Side-chain changes in a minibinder against a bacterial rhodanese-like domain

The site on this bacterial rhodanese-like domain-containing protein posed a mixed chemical problem. A loop with exposed backbone groups lay beside a tyrosine, amid both acidic and basic side chains, so a binder had to accommodate polar and nonpolar surfaces together. All structures, and all verdicts on whether a change strengthened, weakened or preserved binding, were computed rather than measured.

Target sequence: MKYLFLLLLTLNAFALDFTKDDLSIVKANFKSGKAVIIDTRSQREWNKGHVNGAKRYEVSDLKKLREKGELEKNIPKDKIIYTHCMAGYRAKRAAEILKERGYDVRPLKKGYPDLIKAGFPKK

Starting binder sequence: QLESFKRRLERLKRYIEAGEEDEARALYEELKQAVEQAIEEADDEEEDELNEFMDELEFVYLHRQ

The 65-residue binder faced the target mainly through its third helix. Each variant was built on and compared with the template, meaning the best design so far, which changed only where stated.

In I39M/E58M/F59Y, the binder's Ile39, in helix 2, had rested on target Tyr89. In helix 3, its Glu58 had grazed target Ala87, Tyr89 and Lys109, and Phe59 had lain against Ala87. The variant behaved in prediction as a binder equivalent to the template. Both methionines met Tyr89 and Tyr59 met target Met86, apparently rearranging nonpolar contact without net benefit.

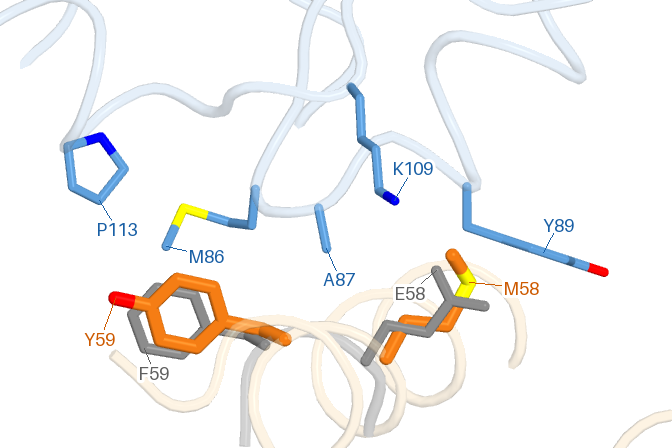
F59Y and E58M near target Met86, Ala87 and Tyr89, with old side chains gray, new ones orange and target residues blue. These views use one predicted model apiece and draw its polar contacts as dashes; the discussion ignores those that don't recur across predictions.

I39L/D55E altered Ile39 and the binder's Asp55, in helix 3. Asp55 had nestled against target Cys85, Met86, Ala87, Tyr89 and Arg90, hydrogen-bonded to the backbone from Met86 through Tyr89, and formed a salt bridge with Arg90. With these changes, the modelled complex was weaker. Glu55 kept the salt bridge but lost Cys85 and Met86, while Leu39 left Tyr89. The longer acid probably fitted the loop less well, although either change could have contributed.

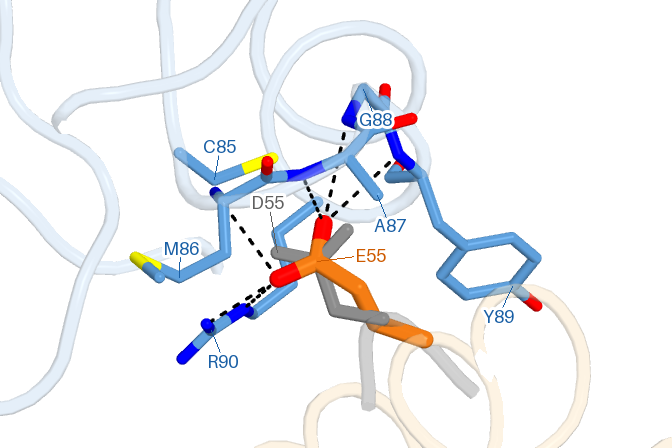
D55E beside target Cys85 through Arg90.

E36W/N51F replaced the binder's Glu36, in helix 2 at the edge of target Tyr89, and Asn51, in helix 3, which had touched Tyr89 and Arg90 and hydrogen-bonded to target Arg93. Predicted affinity fell. Trp36 reached Tyr89 and Phe51 contacted all three residues, but the Arg93 hydrogen bond disappeared, as did those from Asp55 to Met86 and Ala87. The bulky rings may have nudged the binder off the loop.

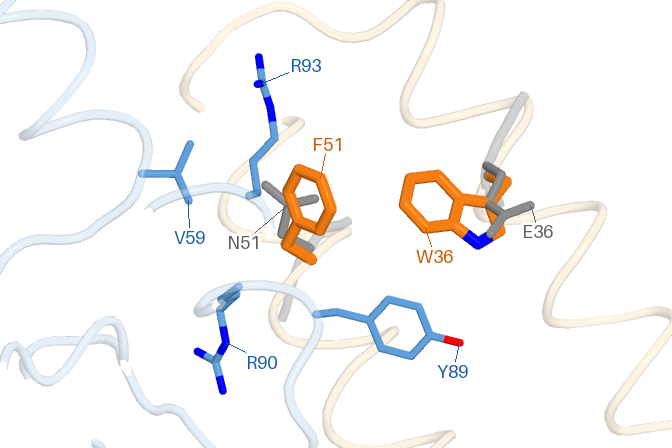
N51F and E36W near target Tyr89, Arg90 and Arg93.

E36V/D55E changed the binder's peripheral Glu36 and loop-bound Asp55. The computed binding outlook was unfavorable. Val36 made no lasting contact, while Glu55 kept the salt bridge and much of the network, exchanging the backbone hydrogen bond at target Ala87 for one at Arg90. These contacts did not clearly explain the decline, but a second setback involving glutamate suggested that chain length mattered.

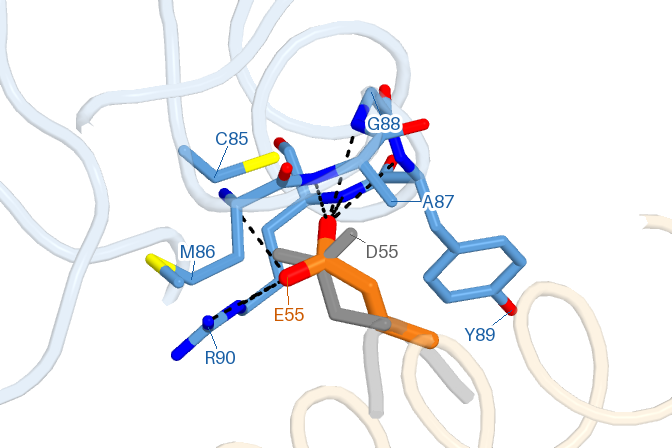
D55E with target Met86, Ala87, Gly88, Tyr89 and Arg90.

I39L/D55W replaced the binder's Ile39, on target Tyr89, and Asp55, in the loop. The variant was predicted to be a severely compromised binder. It could not be placed reliably on the target. Tryptophan is large and has no carboxylate to accept backbone hydrogen bonds, making it the likelier cause.

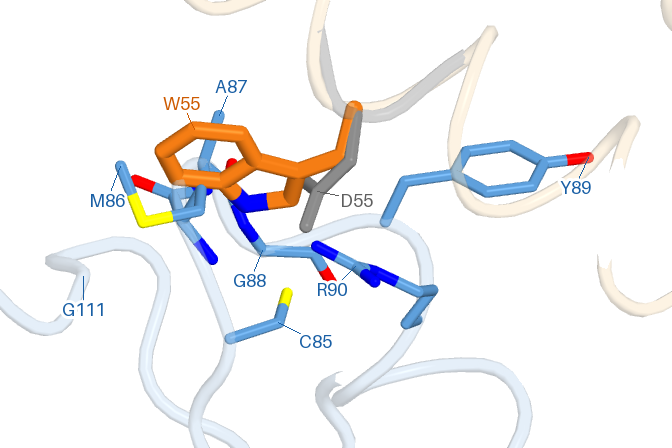
D55W overlaid on the template's pose, beside target Cys85 through Arg90.

M54F/D55L/F59V altered Asp55 and two binder neighbors, Met54 on target Tyr89 and Phe59 on Ala87. The predicted complex was far weaker, with no dependable binding geometry. Leucine resembles aspartate in shape but can neither hydrogen-bond to the loop nor pair with Arg90, a plausible explanation, though not one separated from the other changes.

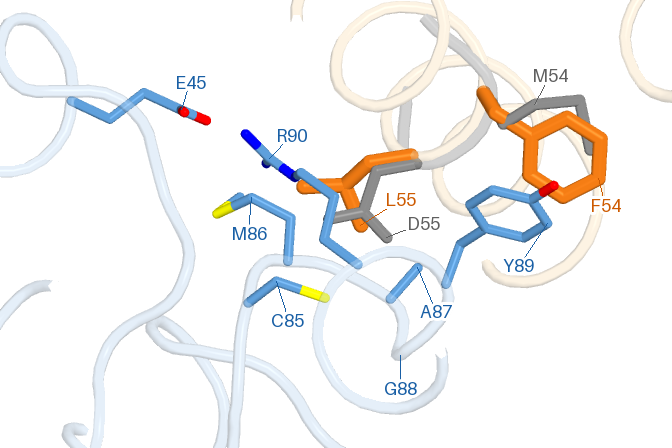
D55L and M54F overlaid on the template's pose, near target Met86, Tyr89 and Arg90.

K6R/E58L changed the binder's Lys6, in helix 1 away from the interface, and Glu58, which had only skimmed target Ala87, Tyr89 and Lys109. Computed affinity rose, and this variant became the template. Leu58 settled on Tyr89, whereas Arg6 remained out of contact. A nonpolar partner for the ring was the likely benefit, although methionine there had given no net gain in its own combination.

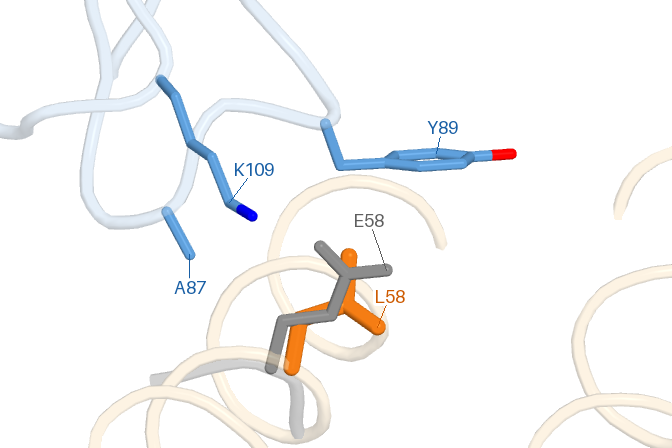
E58L near target Ala87, Tyr89 and Lys109.

I39L/D48S involved Ile39, on target Tyr89, and the binder's Asp48. This helix 3 residue had hydrogen-bonded to the side chain and backbone of target Ser60 while lying against the like-charged target Glu58. The predicted outlook for binding was negative. Ser48 hydrogen-bonded to that glutamate but gave up Ser60, and Leu39 only brushed Tyr89 and Arg93. Relief of charge repulsion apparently did not repay these losses.

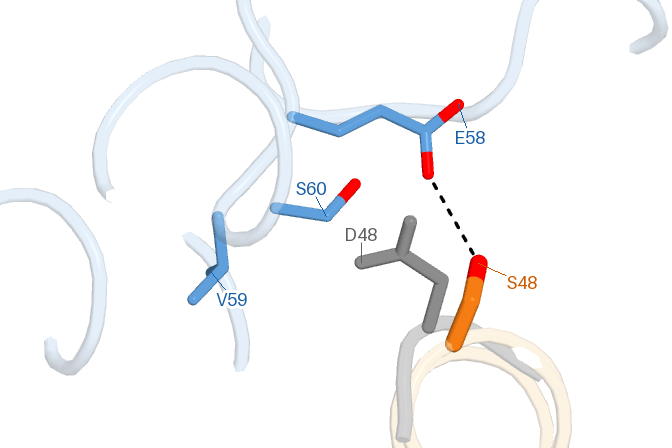
D48S near target Glu58, Val59 and Ser60.

D48V/D55G removed the binder's carboxylates at target Ser60 and at the loop. The variant was modelled as a greatly impaired binder, and no trustworthy pose emerged. Neither replacement offers side-chain hydrogen bonds, and glycine can also destabilize a helix, so two attachment points were probably lost together.

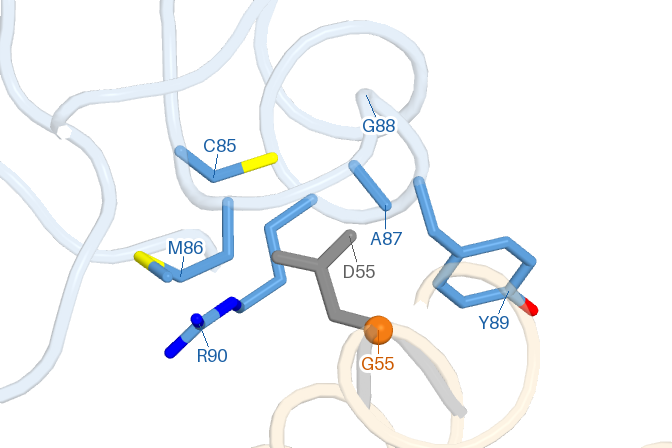
D55G overlaid on the template's pose, beside target Cys85 through Arg90.

N51L/E56N changed the binder's Asn51, which had met target Tyr89, Arg90 and Arg93, and Glu56, which had no regular partner. Their introduction gave a tighter predicted complex, adopted as the template. Leu51 gave up the Arg93 hydrogen bond but kept all three neighbors and added target Val59; Asn56 lightly touched target Glu45, Met86 and Arg90. Leucine probably suited a hollow formed by valine, tyrosine and the hydrocarbon stems of the arginines, although removing a charge at 56 may also have helped.

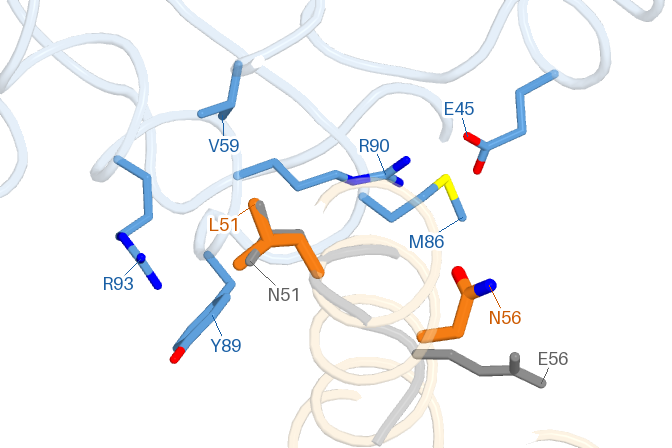
N51L and E56N near target Glu45, Val59, Tyr89, Arg90 and Arg93.

E36W/L51E replaced the binder's Glu36, bordering target Tyr89, and Leu51, in that hollow. Affinity was predicted to drop. Glu51 formed a salt bridge with Arg93 but lost Val59, and Trp36 found no stable partner. Nonpolar filling seemed more valuable than another charge pair, although an effect of the tryptophan could not be excluded.

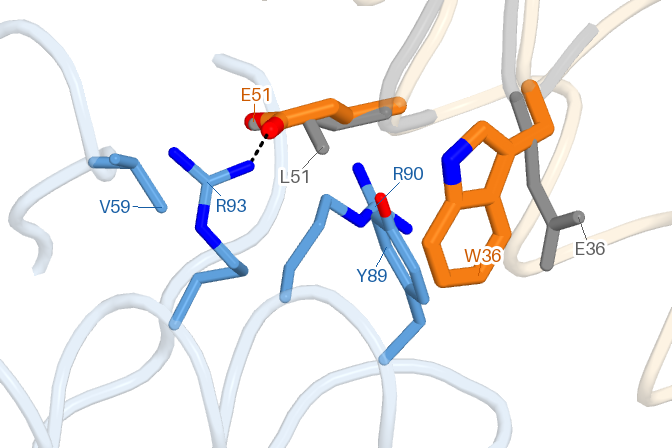
L51E and E36W near target Val59, Tyr89, Arg90 and Arg93.

L51M/M54I/F59Y changed the binder's Leu51 in the hollow, Met54 on target Tyr89, and Phe59, which by then lay on target Met86 and Pro113. The computed outlook was positive, and the variant became the template. Each new residue kept its predecessor's partners. Elsewhere, binder Asp44 gained a salt bridge to target Lys63 and binder Glu52 a hydrogen bond to target Ser42. Subtly better seating may have been responsible, but no single change could be credited.

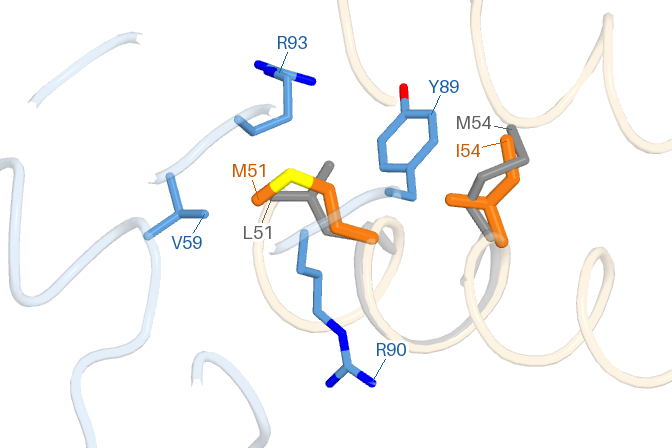
L51M and M54I near target Val59, Tyr89, Arg90 and Arg93.

R25E/D43G/L62N altered binder residues in helix 2, the following loop and helix 3, none in sustained contact with the target. The variant was predicted to bind about as well as the template. Asn62 grazed target Ala87, and the new links to Lys63 and Ser42 vanished, suggesting that those links alone did not explain the preceding gain.

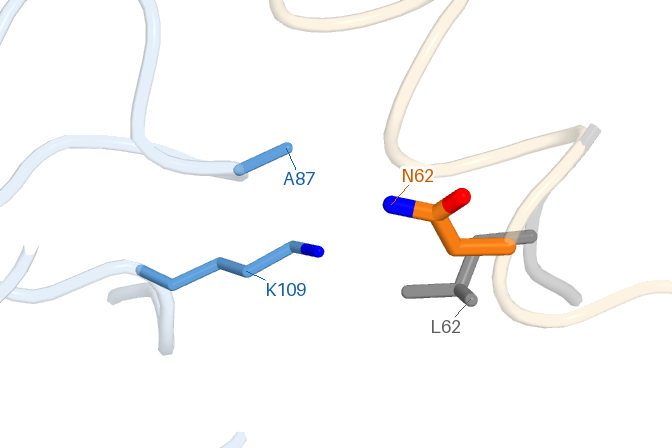
L62N near target Ala87 and Lys109.

D48K/D55E/L58M replaced the binder's Asp48 at target Ser60, Asp55 at the loop and Leu58 on Tyr89. The modelled complex was much weaker. Lys48 paired with target Glu58 but abandoned Ser60, Glu55 retained its backbone hydrogen bonds, and Met58 touched Ala87 and Tyr89. The binder also lost its Asp44 bridge to Lys63 and Met51 contact with Arg93. Lengthening both aspartate positions may have disturbed the fit more than the new salt bridge could offset.

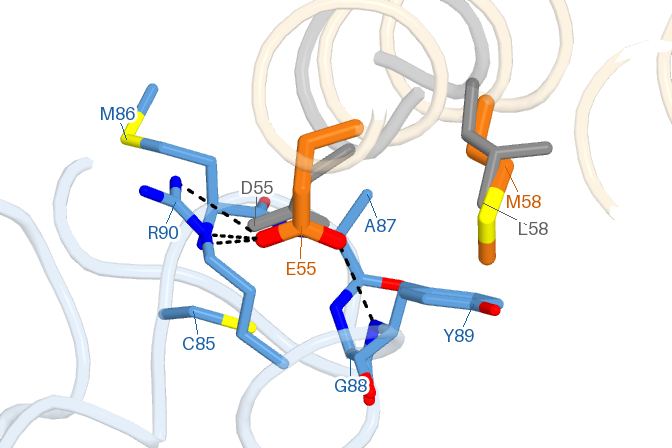
D55E and L58M near target Ala87, Tyr89 and Arg90.

Y28F/E49D changed the binder's Tyr28 in helix 2 and Glu49 in helix 3, neither of which engaged the target. Computed affinity was essentially level. The replacements also stayed out of contact, as expected for conservative changes outside the interface.

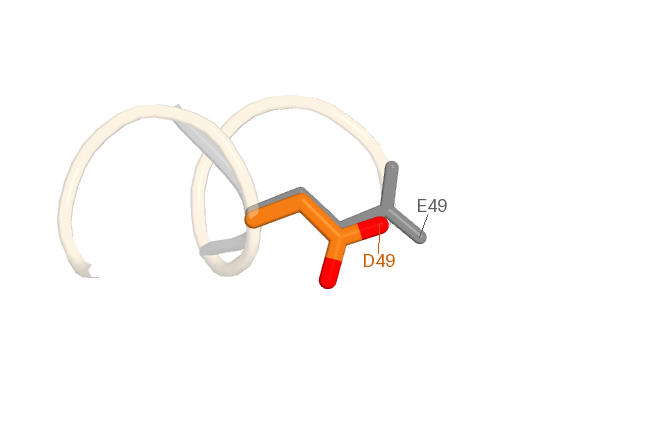
E49D, with no target residue near enough to be drawn.

E52G/I54S replaced the binder's Ile54, on target Tyr89, and Glu52, which had hydrogen-bonded to target Ser42, paired with Arg44 and lain against Glu45 and Arg90. The predicted outlook was strongly negative. Gly52 scarcely reached Arg90, and although Ser54 still touched Tyr89, binder Leu58 shifted from that ring to Ala87. Lost polar bonds, reduced nonpolar cover and a less stable helix could all have contributed.

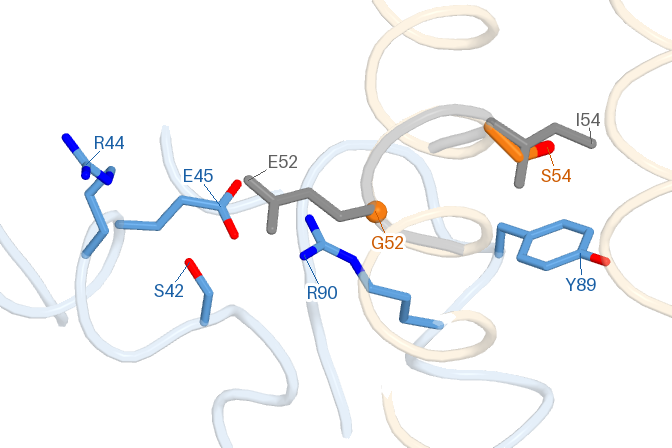
E52G and I54S near target Ser42, Arg44, Tyr89 and Arg90.

I39F/E45Y changed the binder's Ile39, on target Tyr89, and its own Glu45, which had no consistent target contact. The variant behaved computationally as a much poorer binder. Tyr45 stayed clear of the target, while Phe39 moved onto Arg93. Salt bridges from binder Glu47 to Arg93 and Asp44 to Lys63 were lost, suggesting that the phenyl ring crowded this charged edge.

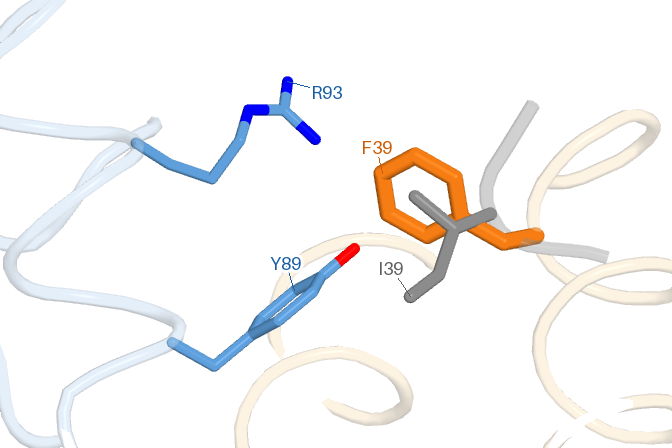
I39F near target Tyr89 and Arg93.

E45R/D48K reversed the charges of the binder's noncontacting Glu45 and of Asp48, the partner of target Ser60. The predicted complex was far weaker, and its arrangement could not be established. Lysine cannot accept the hydrogen bonds that aspartate could, and added positive charge may have been unwelcome near target Lys63.

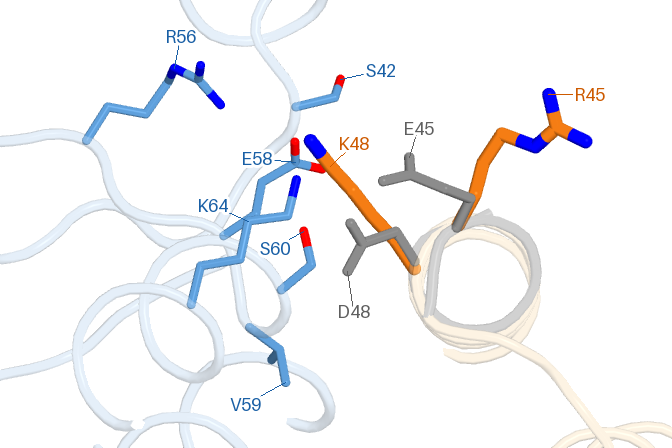
D48K and E45R overlaid on the template's pose, near target Arg56, Glu58, Ser60 and Lys64.

The best design overall carried K6R/N51M/M54I/E56N/E58L/F59Y. It was predicted to bind far better than the starting design, with a confidently modelled interface.

Final binder sequence: QLESFRRRLERLKRYIEAGEEDEARALYEELKQAVEQAIEEADDEEEDELMEFIDNLLYVYLHRQ

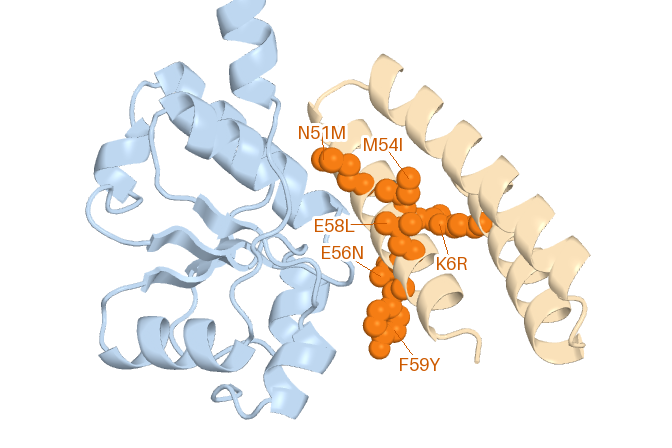
The final complex, with the target pale blue, the binder pale orange and side chains differing from the start as orange spheres.

The predictions favored short carboxylates at two binder positions: Asp55 in the target's Cys85 to Arg90 loop and Asp48 at Ser60. Every variant replacing either fared worse, although always alongside other changes. Binder Glu52 at target Ser42 and Arg44, and Glu47 at Lys63 and Arg93, supplied further polar contacts worth retaining. Around target Tyr89, the models preferred nonaromatic, nonpolar side chains: Ile39, Ile54, Leu58, and methionine or leucine at 51 reaching Val59. An aromatic residue at binder position 59 covered target Met86 and Pro113. The predictions argued against combinations placing bulky rings at 39 or 51, charge at 51, lysine at 48 or glycine at 52, and against trading established hydrogen bonds or nonpolar contacts for a new salt bridge.